Substitutions in a minibinder against a type VI secretion system protein

The target is a type VI secretion system protein from Sphingomonas sp. R-74633.

Target sequence: MSRLGRGVAALSLLLLASLPLAGCKTPKILCFKSSGLGTLAFNSTDASNGGRAVTIDLVFITEKPVFQAISKMKARDYFTNHEQLERDFPKGYRFTQWQVQPGQYLEATAAHAPCNLIGAYIFVNYRGEGEFRQRLGKEKRGTLVLGEKDFKWIPEKG

Starting binder sequence: MKEFFKKAIEKIKKLNDEEFMEYWKEFIKENFDKVEWDPENEYVVEFVRLTLERLKEIQEKRAQ

Here is the predicted structure of the unmutated complex.
């Protein structure tokens, strides 16, 4: 019944010392803070997108060919070409996607923008005709006011 | 122009939740394409922030 108390304590200390070191380093020291949007909010009504959910992509772009391609796209072109864009430029951009129901509030913390960001856009997949594309600047926060057939982008300074 | 959104802010502060939801719906229906949504106008930014916070509160209450 008696156990060697020193042996048990030594095993416990070894287990603590052998805890996984993987992932505990800070490889992001060179990119502690990225510039660009940190918070994105969605403010809608029951009439938004003809009573249908709307898909919204926040797109961060890191390669010039991708930026040149995406900056000319309507939202419809972007959402249609999504899979091909990833095949052509697998490291050229990142996106986060939301579905916003009519009358819904959403607020999201945008993921850290990549350190080598060269451009950022919001695309809103309204069913009607329009560009539905918003270039982002240096704003840290902003709200999409989602109307029936279009949106308004209201950035906040600072 | 600044008076429009300033008055809208004063209005929404006096509404209960049901009145606010109807006001917001009608505000967007009537004004979305007719008013200037100028981000340099501090009342526009404040109005959007206050409506967002109010919708958040209402949505959270309804989820309980």
């Amino acid at each position: 019944m008696s156990r060697l108390g020193r042996g048990v304590a030594a095993l416990s200390l070894l287990l603590l010392a052998s805890l996984p070191l993987a992932g505990c380093k800070t490889p992001k020291i060179l990119c502690f803070k990225s510039s660009g949007l940190g918070t994105l909010a969605f403010n809608s009504t029951d009439a938004s997108n003809g009573g249908r959910a709307v898909t919204i992509d926040l797109v961060f772009i890191t390669e010039k060919p991708v930026f040149q391609a995406i900056s000319k796209m309507k939202a419809r072109d972007y959402f249609t070409n999504h899979e091909q864009l990833e095949r052509d430029f697998p490291k050229g951009y990142r996106f986060t996607q939301w579905q916003v129901q009519p009358g819904q509030y959403l607020e999201a913390t945008a993921a850290h923008a990549p350190c080598n960001l060269i451009g950022a856009y919001i695309f809103v997949n309204y069913r009607g005709e329009g560009e539905f594309r918003q270039r982002l600047g240096k704003e840290k926060r902003g709200t999409l006011v989602l109307g029936e057939k279009d949106f308004k982008w209201i950035p906040e300074k600072g | 122009m600044k008076e429009f959104f300033k008055k809208a802010i004063e209005k929404i502060k006096k509404l209960n939740d049901e009145e606010f939801m109807e006001y917001w719906k009608e505000f967007i229906k009537e004004n979305f394409d007719k008013v200037e949504w100028d981000p340099e106008n501090e009342y526009v930014v404040e109005f959007v922030r206050l409506t967002l916070e109010r919708l958040k509160e209402i949505q959270e209450k309804r989820a309980q």

All structures and outcomes here are computational predictions, not assay results.

The binder is first modified by p.Glu40Asn and p.Leu55Met, and its predicted affinity rises. On helix 3, Leu55 only grazes the target, whereas the longer, flexible methionine settles against target Asn43 and Gly103. Binder Ile28 also gains target Gly147. This improved packing may outweigh the salt bridge to target Lys157 lost at loop position 40. Both substitutions are carried forward.

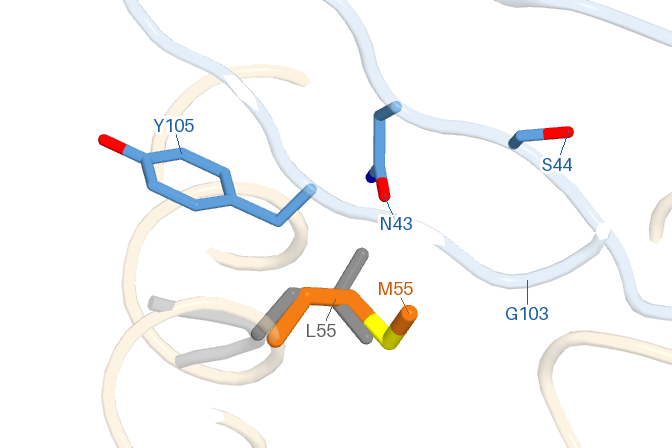
Position 55 (p.Leu55Met) beside target Asn43, Ser44, Gly103 and Tyr105, with the old side chain gray, the new one orange and target residues blue. In every panel, a dashed line is a polar contact in that particular model; the text follows the consensus of the predictions, so the two can differ.

Modeling suggests that, with p.Ile9Val and p.Asn40Glu, the binder retains its affinity. Position 9, on helix 1, makes no lasting target contact with either residue. Glu40 restores the salt bridge to target Lys157, which apparently adds little. Neither substitution is kept.

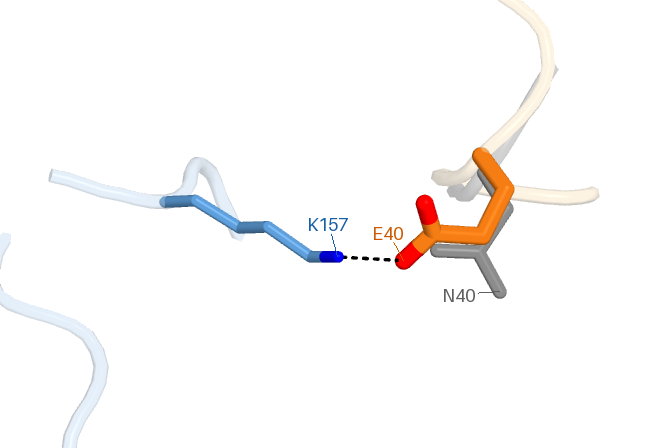
The p.Asn40Glu substitution with target Lys157.

The predicted outcome of p.Glu22Lys and p.Asn40Glu is no real change in binding. Position 22, on helix 2, stays clear of the target. The bridge to target Lys157 returns, again without evident benefit, while binder Thr51 loses its hydrogen bond to target Asn43. The best design so far stands.

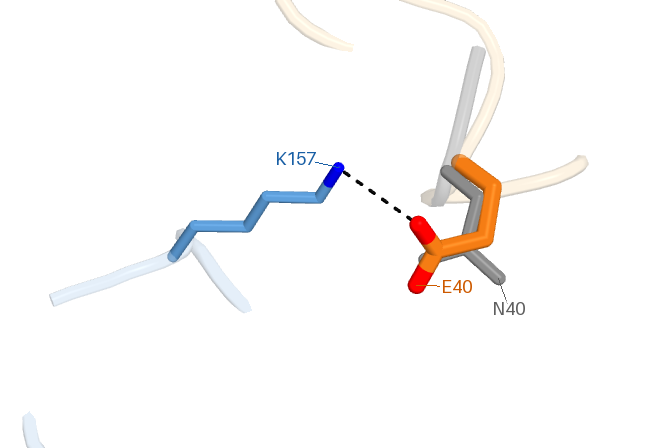
Target Lys157 beside p.Asn40Glu.

Pairing p.Val45His with p.Leu52Val is expected to weaken the complex. Both lie on helix 3. Histidine rests against target Glu156 as valine did. Leu52 spans target Ala41, Asn43, Tyr105 and Thr143, but the shorter valine cannot reach Thr143 and may leave this patch underfilled. The pair is discarded.

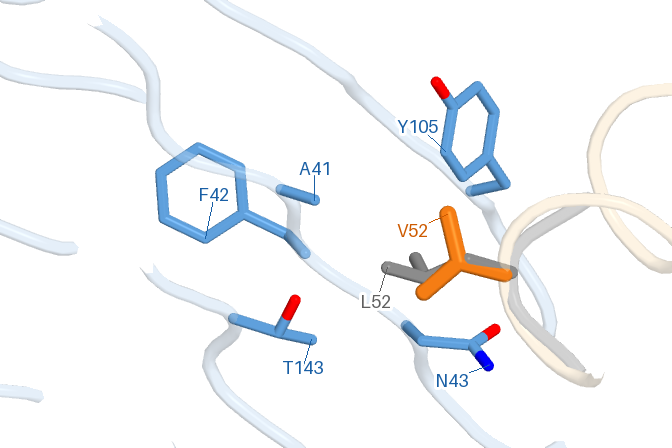
The p.Leu52Val substitution among target Ala41, Asn43, Tyr105 and Thr143.

When the binder takes p.Glu22Lys and p.Glu46Lys, its predicted affinity holds steady. Neither position, on helices 2 and 3 respectively, engages the target before or after, which probably explains why the charge reversals are tolerated. Binder Trp24 picks up target Thr45, but the mutant is not retained.

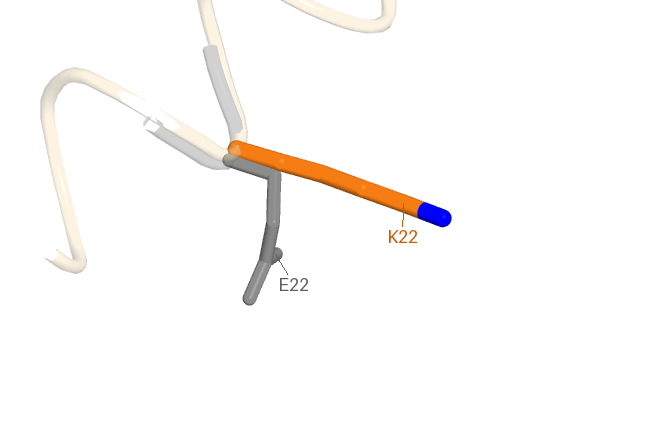
The p.Glu22Lys substitution, with no target residue near enough to draw.

Modeling suggests that, upon p.Ile28Ala, p.Pro39Met, p.Leu52Val and p.Lys56Arg, the binder loses much affinity. Alanine on helix 2 gives up target Gly147, and Val52 again misses target Thr143. Met39, in the loop, keeps proline's contact with target Pro155. Arg56, on helix 3, adds a hydrogen bond to target Tyr105 and a salt bridge to Glu107. These polar gains seem unable to offset the thinner hydrophobic packing, and all four are dropped.

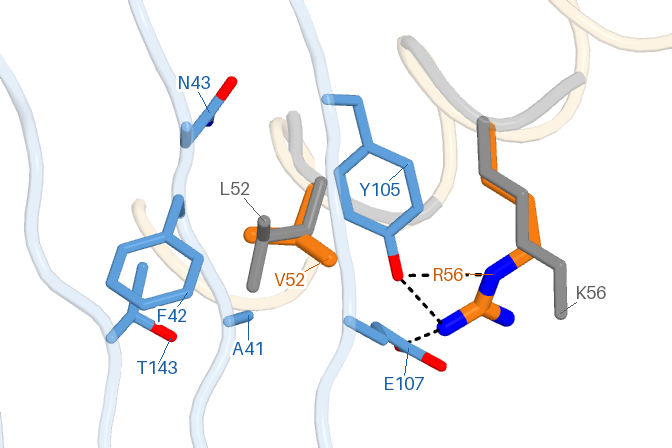
The p.Leu52Val and p.Lys56Arg substitutions near target Asn43, Tyr105, Glu107 and Thr143.

The computed outcome of p.Pro39Val and p.Leu52Trp is essentially unchanged binding. Val39 touches target Ile154 as well as Pro155. Tryptophan leaves target Thr143 but extends to Leu106 and Glu107, and hydrogen bonds to the backbone of Phe42 and Leu106. Binder Trp24 meanwhile trades target Asn43, Ser44 and Val145 for Thr45 and Tyr105. Gains and losses appear to cancel, and the mutant is set aside.

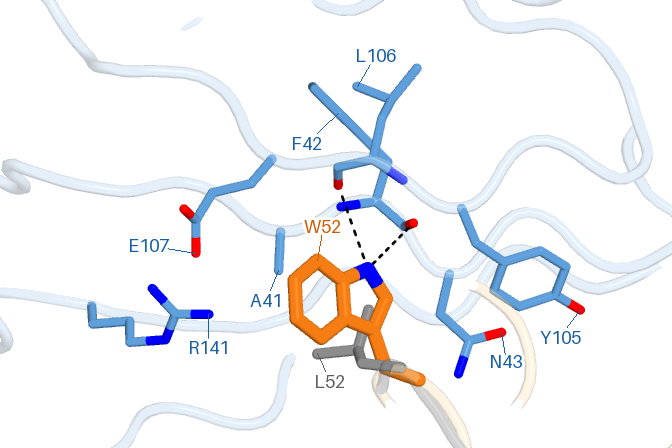
The p.Leu52Trp substitution among target Phe42, Tyr105, Leu106 and Glu107.

Together, p.Ile28Lys and p.Met55His are expected to weaken the complex greatly. Ile28 lies against target Thr45 and Gly147, whereas lysine merely brushes Asn43, Ser44, Gly103 and Tyr105, suggesting that the binder has shifted. His55 exchanges target Asn43 and Gly103 for Tyr105, and binder Trp24 and Thr51 lose their hydrogen bonds. A charge may be poorly suited to the snug site at 28, although its effect is not isolated. Neither is kept.

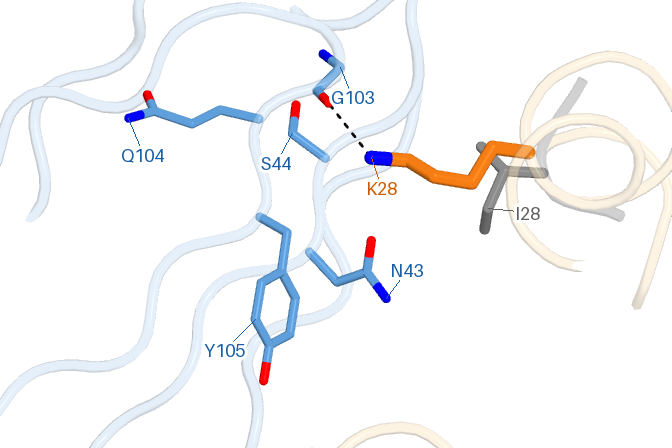
The p.Ile28Lys substitution near target Asn43, Ser44, Gly103 and Tyr105, with the old binder laid onto the new pose.

The binder is next modified by p.Glu22Lys, p.Trp24Tyr, p.Asn40Glu and p.Val45Ile, and its predicted affinity rises. On helix 2, Trp24 touches target Asn43 and Val145 and bonds to the Ser44 backbone. The smaller tyrosine instead hydrogen bonds to Asn43 and lies against it and Thr45, while binder Lys25 gains target Thr45 and Asp46. Ile45 stays on target Glu156. Lys22 and Glu40 make no stable contact and were neutral together earlier, so positions 24 and 45 are the likelier contributors. This becomes the best design so far, with all four carried forward.

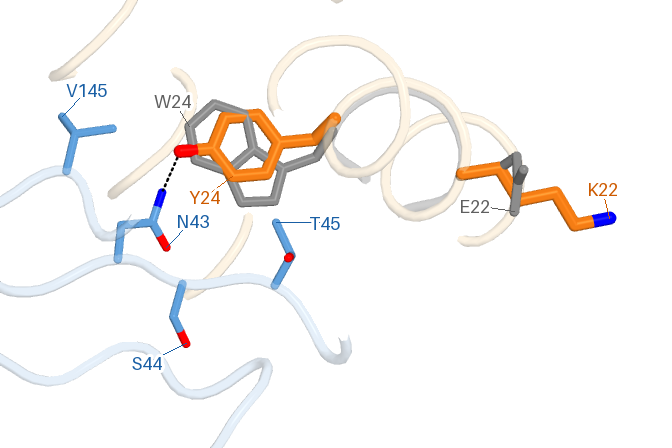
The p.Trp24Tyr and p.Glu22Lys substitutions, with target Asn43, Ser44, Thr45 and Val145.

Modeling suggests that, with p.Thr51Ser, p.Leu52Asn, p.Met55Phe and p.Gln59Asn, all on helix 3, the binder loses affinity. Ser51 drops a marginal contact with target Asn43. Asn52 replaces much of leucine's packing with hydrogen bonds to target Asn43 and Thr143, and Phe55 keeps methionine's partners. The shorter Asn59 loses glutamine's bond to the target Tyr105 backbone. Binder Tyr24 and Lys25 also leave target Thr45. No single cause can be assigned, and the mutant is discarded.

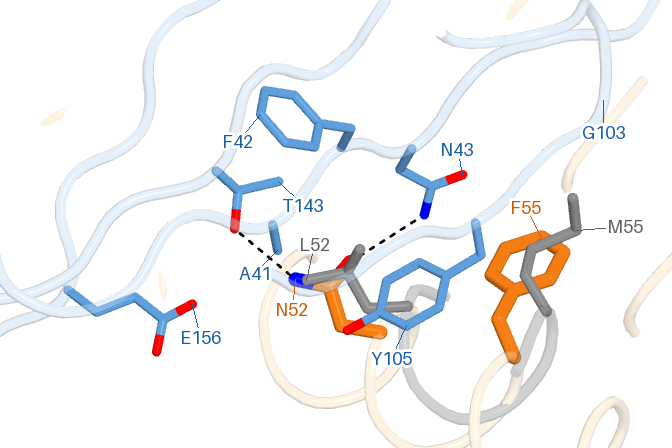
The p.Leu52Asn and p.Met55Phe substitutions near target Asn43, Tyr105 and Thr143.

The predicted outcome of p.Lys25Phe, p.Lys29Arg, p.Thr51Gln and p.Gln59Ala is a large loss of binding. On helix 2, Phe25 still covers target Thr45 and Asp46 but cannot form lysine's salt bridge to Asp46, which Arg29 takes over on leaving target Glu148. Gln51 hydrogen bonds to target Asn43, while Ala59 all but releases Tyr105. Binder Tyr24, Ile28 and Ile45 also shed contacts, hinting at general loosening. None is retained.

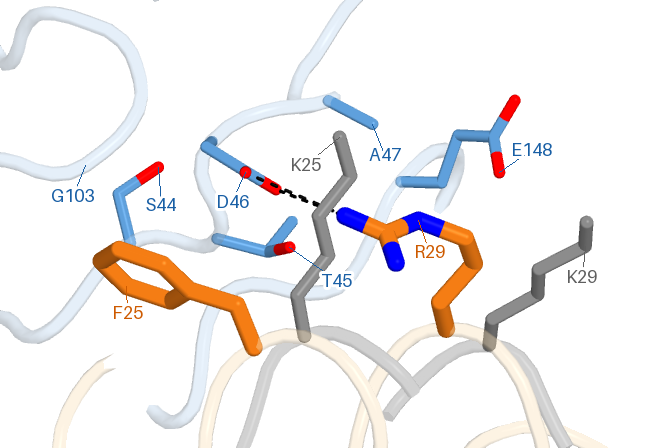
The p.Lys25Phe and p.Lys29Arg substitutions near target Thr45, Asp46 and Glu148.

Combining p.Leu52Asn, p.Met55Leu, p.Lys56Arg and p.Gln59Leu is expected to leave the complex about as stable. Asn52 again bonds to target Asn43 and Thr143. Leu55 loses target Asn43 and Leu59 loses the backbone bond, but both rest on target Tyr105, as does Arg56, which adds a salt bridge to Glu107. A polar residue at 52 thus seems tolerable, perhaps when its neighbors keep the aromatic ring covered. The best design so far is unchanged.

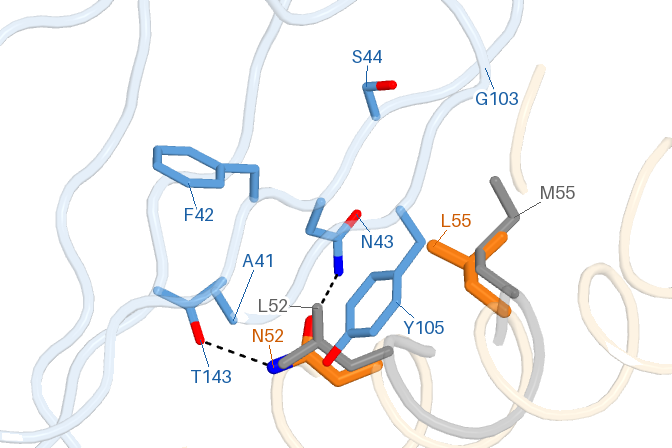
The p.Leu52Asn and p.Met55Leu substitutions among target Asn43, Tyr105 and Thr143.

When the binder takes p.Ile45Leu and p.Leu52Phe, its predicted affinity falls. Leu45 slips off target Glu156 and only skims Ile154 and Pro155. Phe52, like tryptophan, trades target Thr143 for Leu106 and Glu107, but lacks the ring nitrogen and makes no backbone hydrogen bonds. Binder Tyr24 loses its packing on target Asn43 and Thr45, so the added bulk may disturb helix 2. Both are dropped.

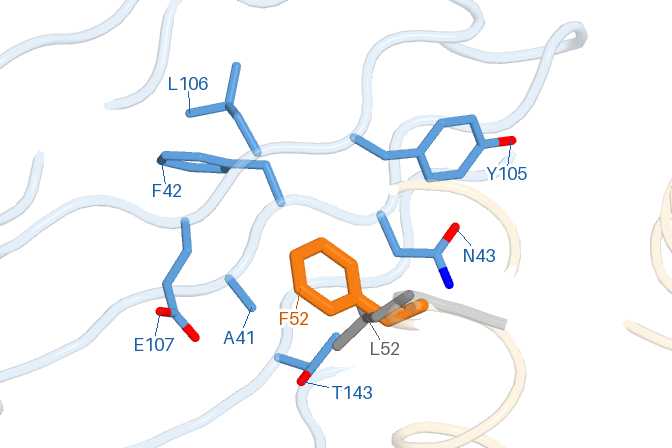
The p.Leu52Phe substitution among target Phe42, Tyr105, Leu106, Glu107 and Thr143.

Modeling suggests that, upon p.Leu52Lys and p.Lys56Val, the binder loses much affinity. Lys52 forms a salt bridge with target Glu156 but abandons Asn43 and Thr143, and Val56 still touches target Tyr105. Binder Pro39 and Ile45 detach from target Pro155 and Glu156, respectively. The new ion pair is probably a poor replacement for leucine's packing, and the mutant is discarded.

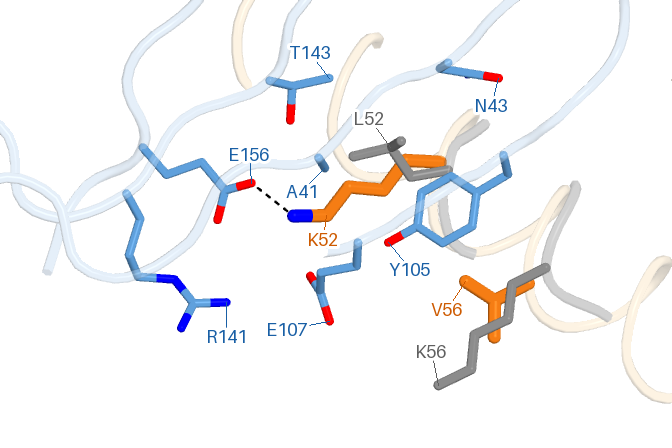
The p.Leu52Lys and p.Lys56Val substitutions near target Asn43, Tyr105, Thr143 and Glu156.

The computed outcome of p.Tyr24Met, p.Ile45Val, p.Met55Leu and p.Gln59Asn is a loss of binding. Met24 keeps target Thr45 but loses Asn43, including tyrosine's hydrogen bond, and Val45 falls away from target Glu156. Leu55 also leaves Asn43, joining Asn59 along target Gly103 to Tyr105, where the asparagine bonds to the backbone. These gains apparently fail to compensate, and none of the four is kept.

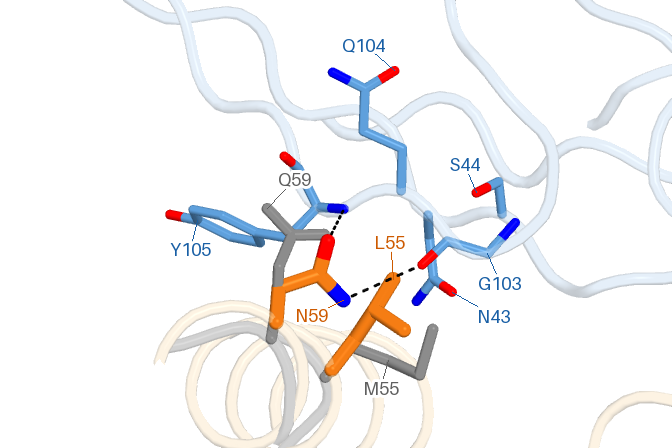
The p.Met55Leu and p.Gln59Asn substitutions beside target Asn43, Gly103, Gln104 and Tyr105.

The substitutions p.Phe32Leu and p.Lys56Ile are expected to weaken the complex greatly. The Phe32 ring, on helix 2, covers target Val145, Gly147, Asp150, Phe151 and Lys152, while leucine reaches only Val145 and Lys152. Binder Asp33 also comes close to the like charge of target Asp150. Ile56 keeps target Tyr105 and adds Leu106. The lost aromatic surface is a plausible cause, though the earlier mutant with a branched residue at 56 also fared badly. Neither is retained.

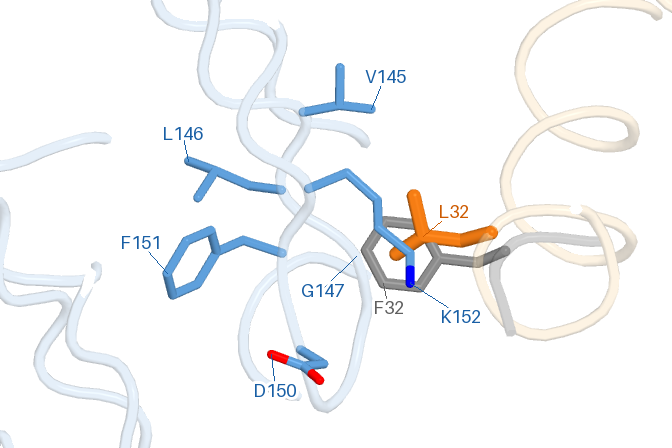
The p.Phe32Leu substitution among target Val145, Gly147, Asp150, Phe151 and Lys152.

The best design overall carries p.Glu22Lys, p.Trp24Tyr, p.Val45Ile and p.Leu55Met, with position 40 back at glutamate. It is predicted to bind far better than the starting design, through a confidently modeled interface.

Final binder sequence: MKEFFKKAIEKIKKLNDEEFMKYYKEFIKENFDKVEWDPENEYVIEFVRLTLERMKEIQEKRAQ

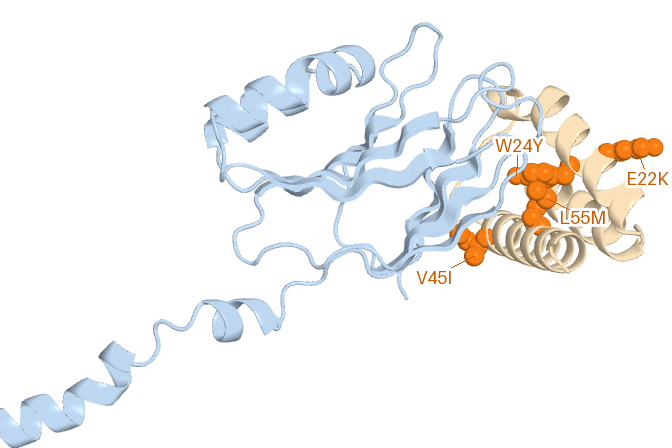
The final complex, with the target pale blue, the binder pale orange and side chains that differ from the start as orange spheres.

For this target, the predictions favor close packing by helices 2 and 3 and the loop between them, although most preferences are inferred from combined substitutions. Helix 2 does best with tyrosine at 24 bonding to target Asn43, isoleucine at 28 against target Thr45 and Gly147, and an aromatic ring at 32. Binder Trp37, Val44 and Val48, never varied, cover the target strand residues from Thr143 to Ile154. Helix 3 does best with isoleucine at 45, leucine at 52 and methionine at 55, followed by long side chains at 56 and 59 against target Tyr105. Tryptophan or asparagine at 52 can be tolerated but shows no advantage.

The predictions disfavor smaller side chains at 28 and 32, lysine at 28 or 52, valine or phenylalanine at 52, and valine or isoleucine at 56. Charge changes away from the interface matter little, and added salt bridges to target Lys157, Glu107 or Glu156 never accompany a predicted gain.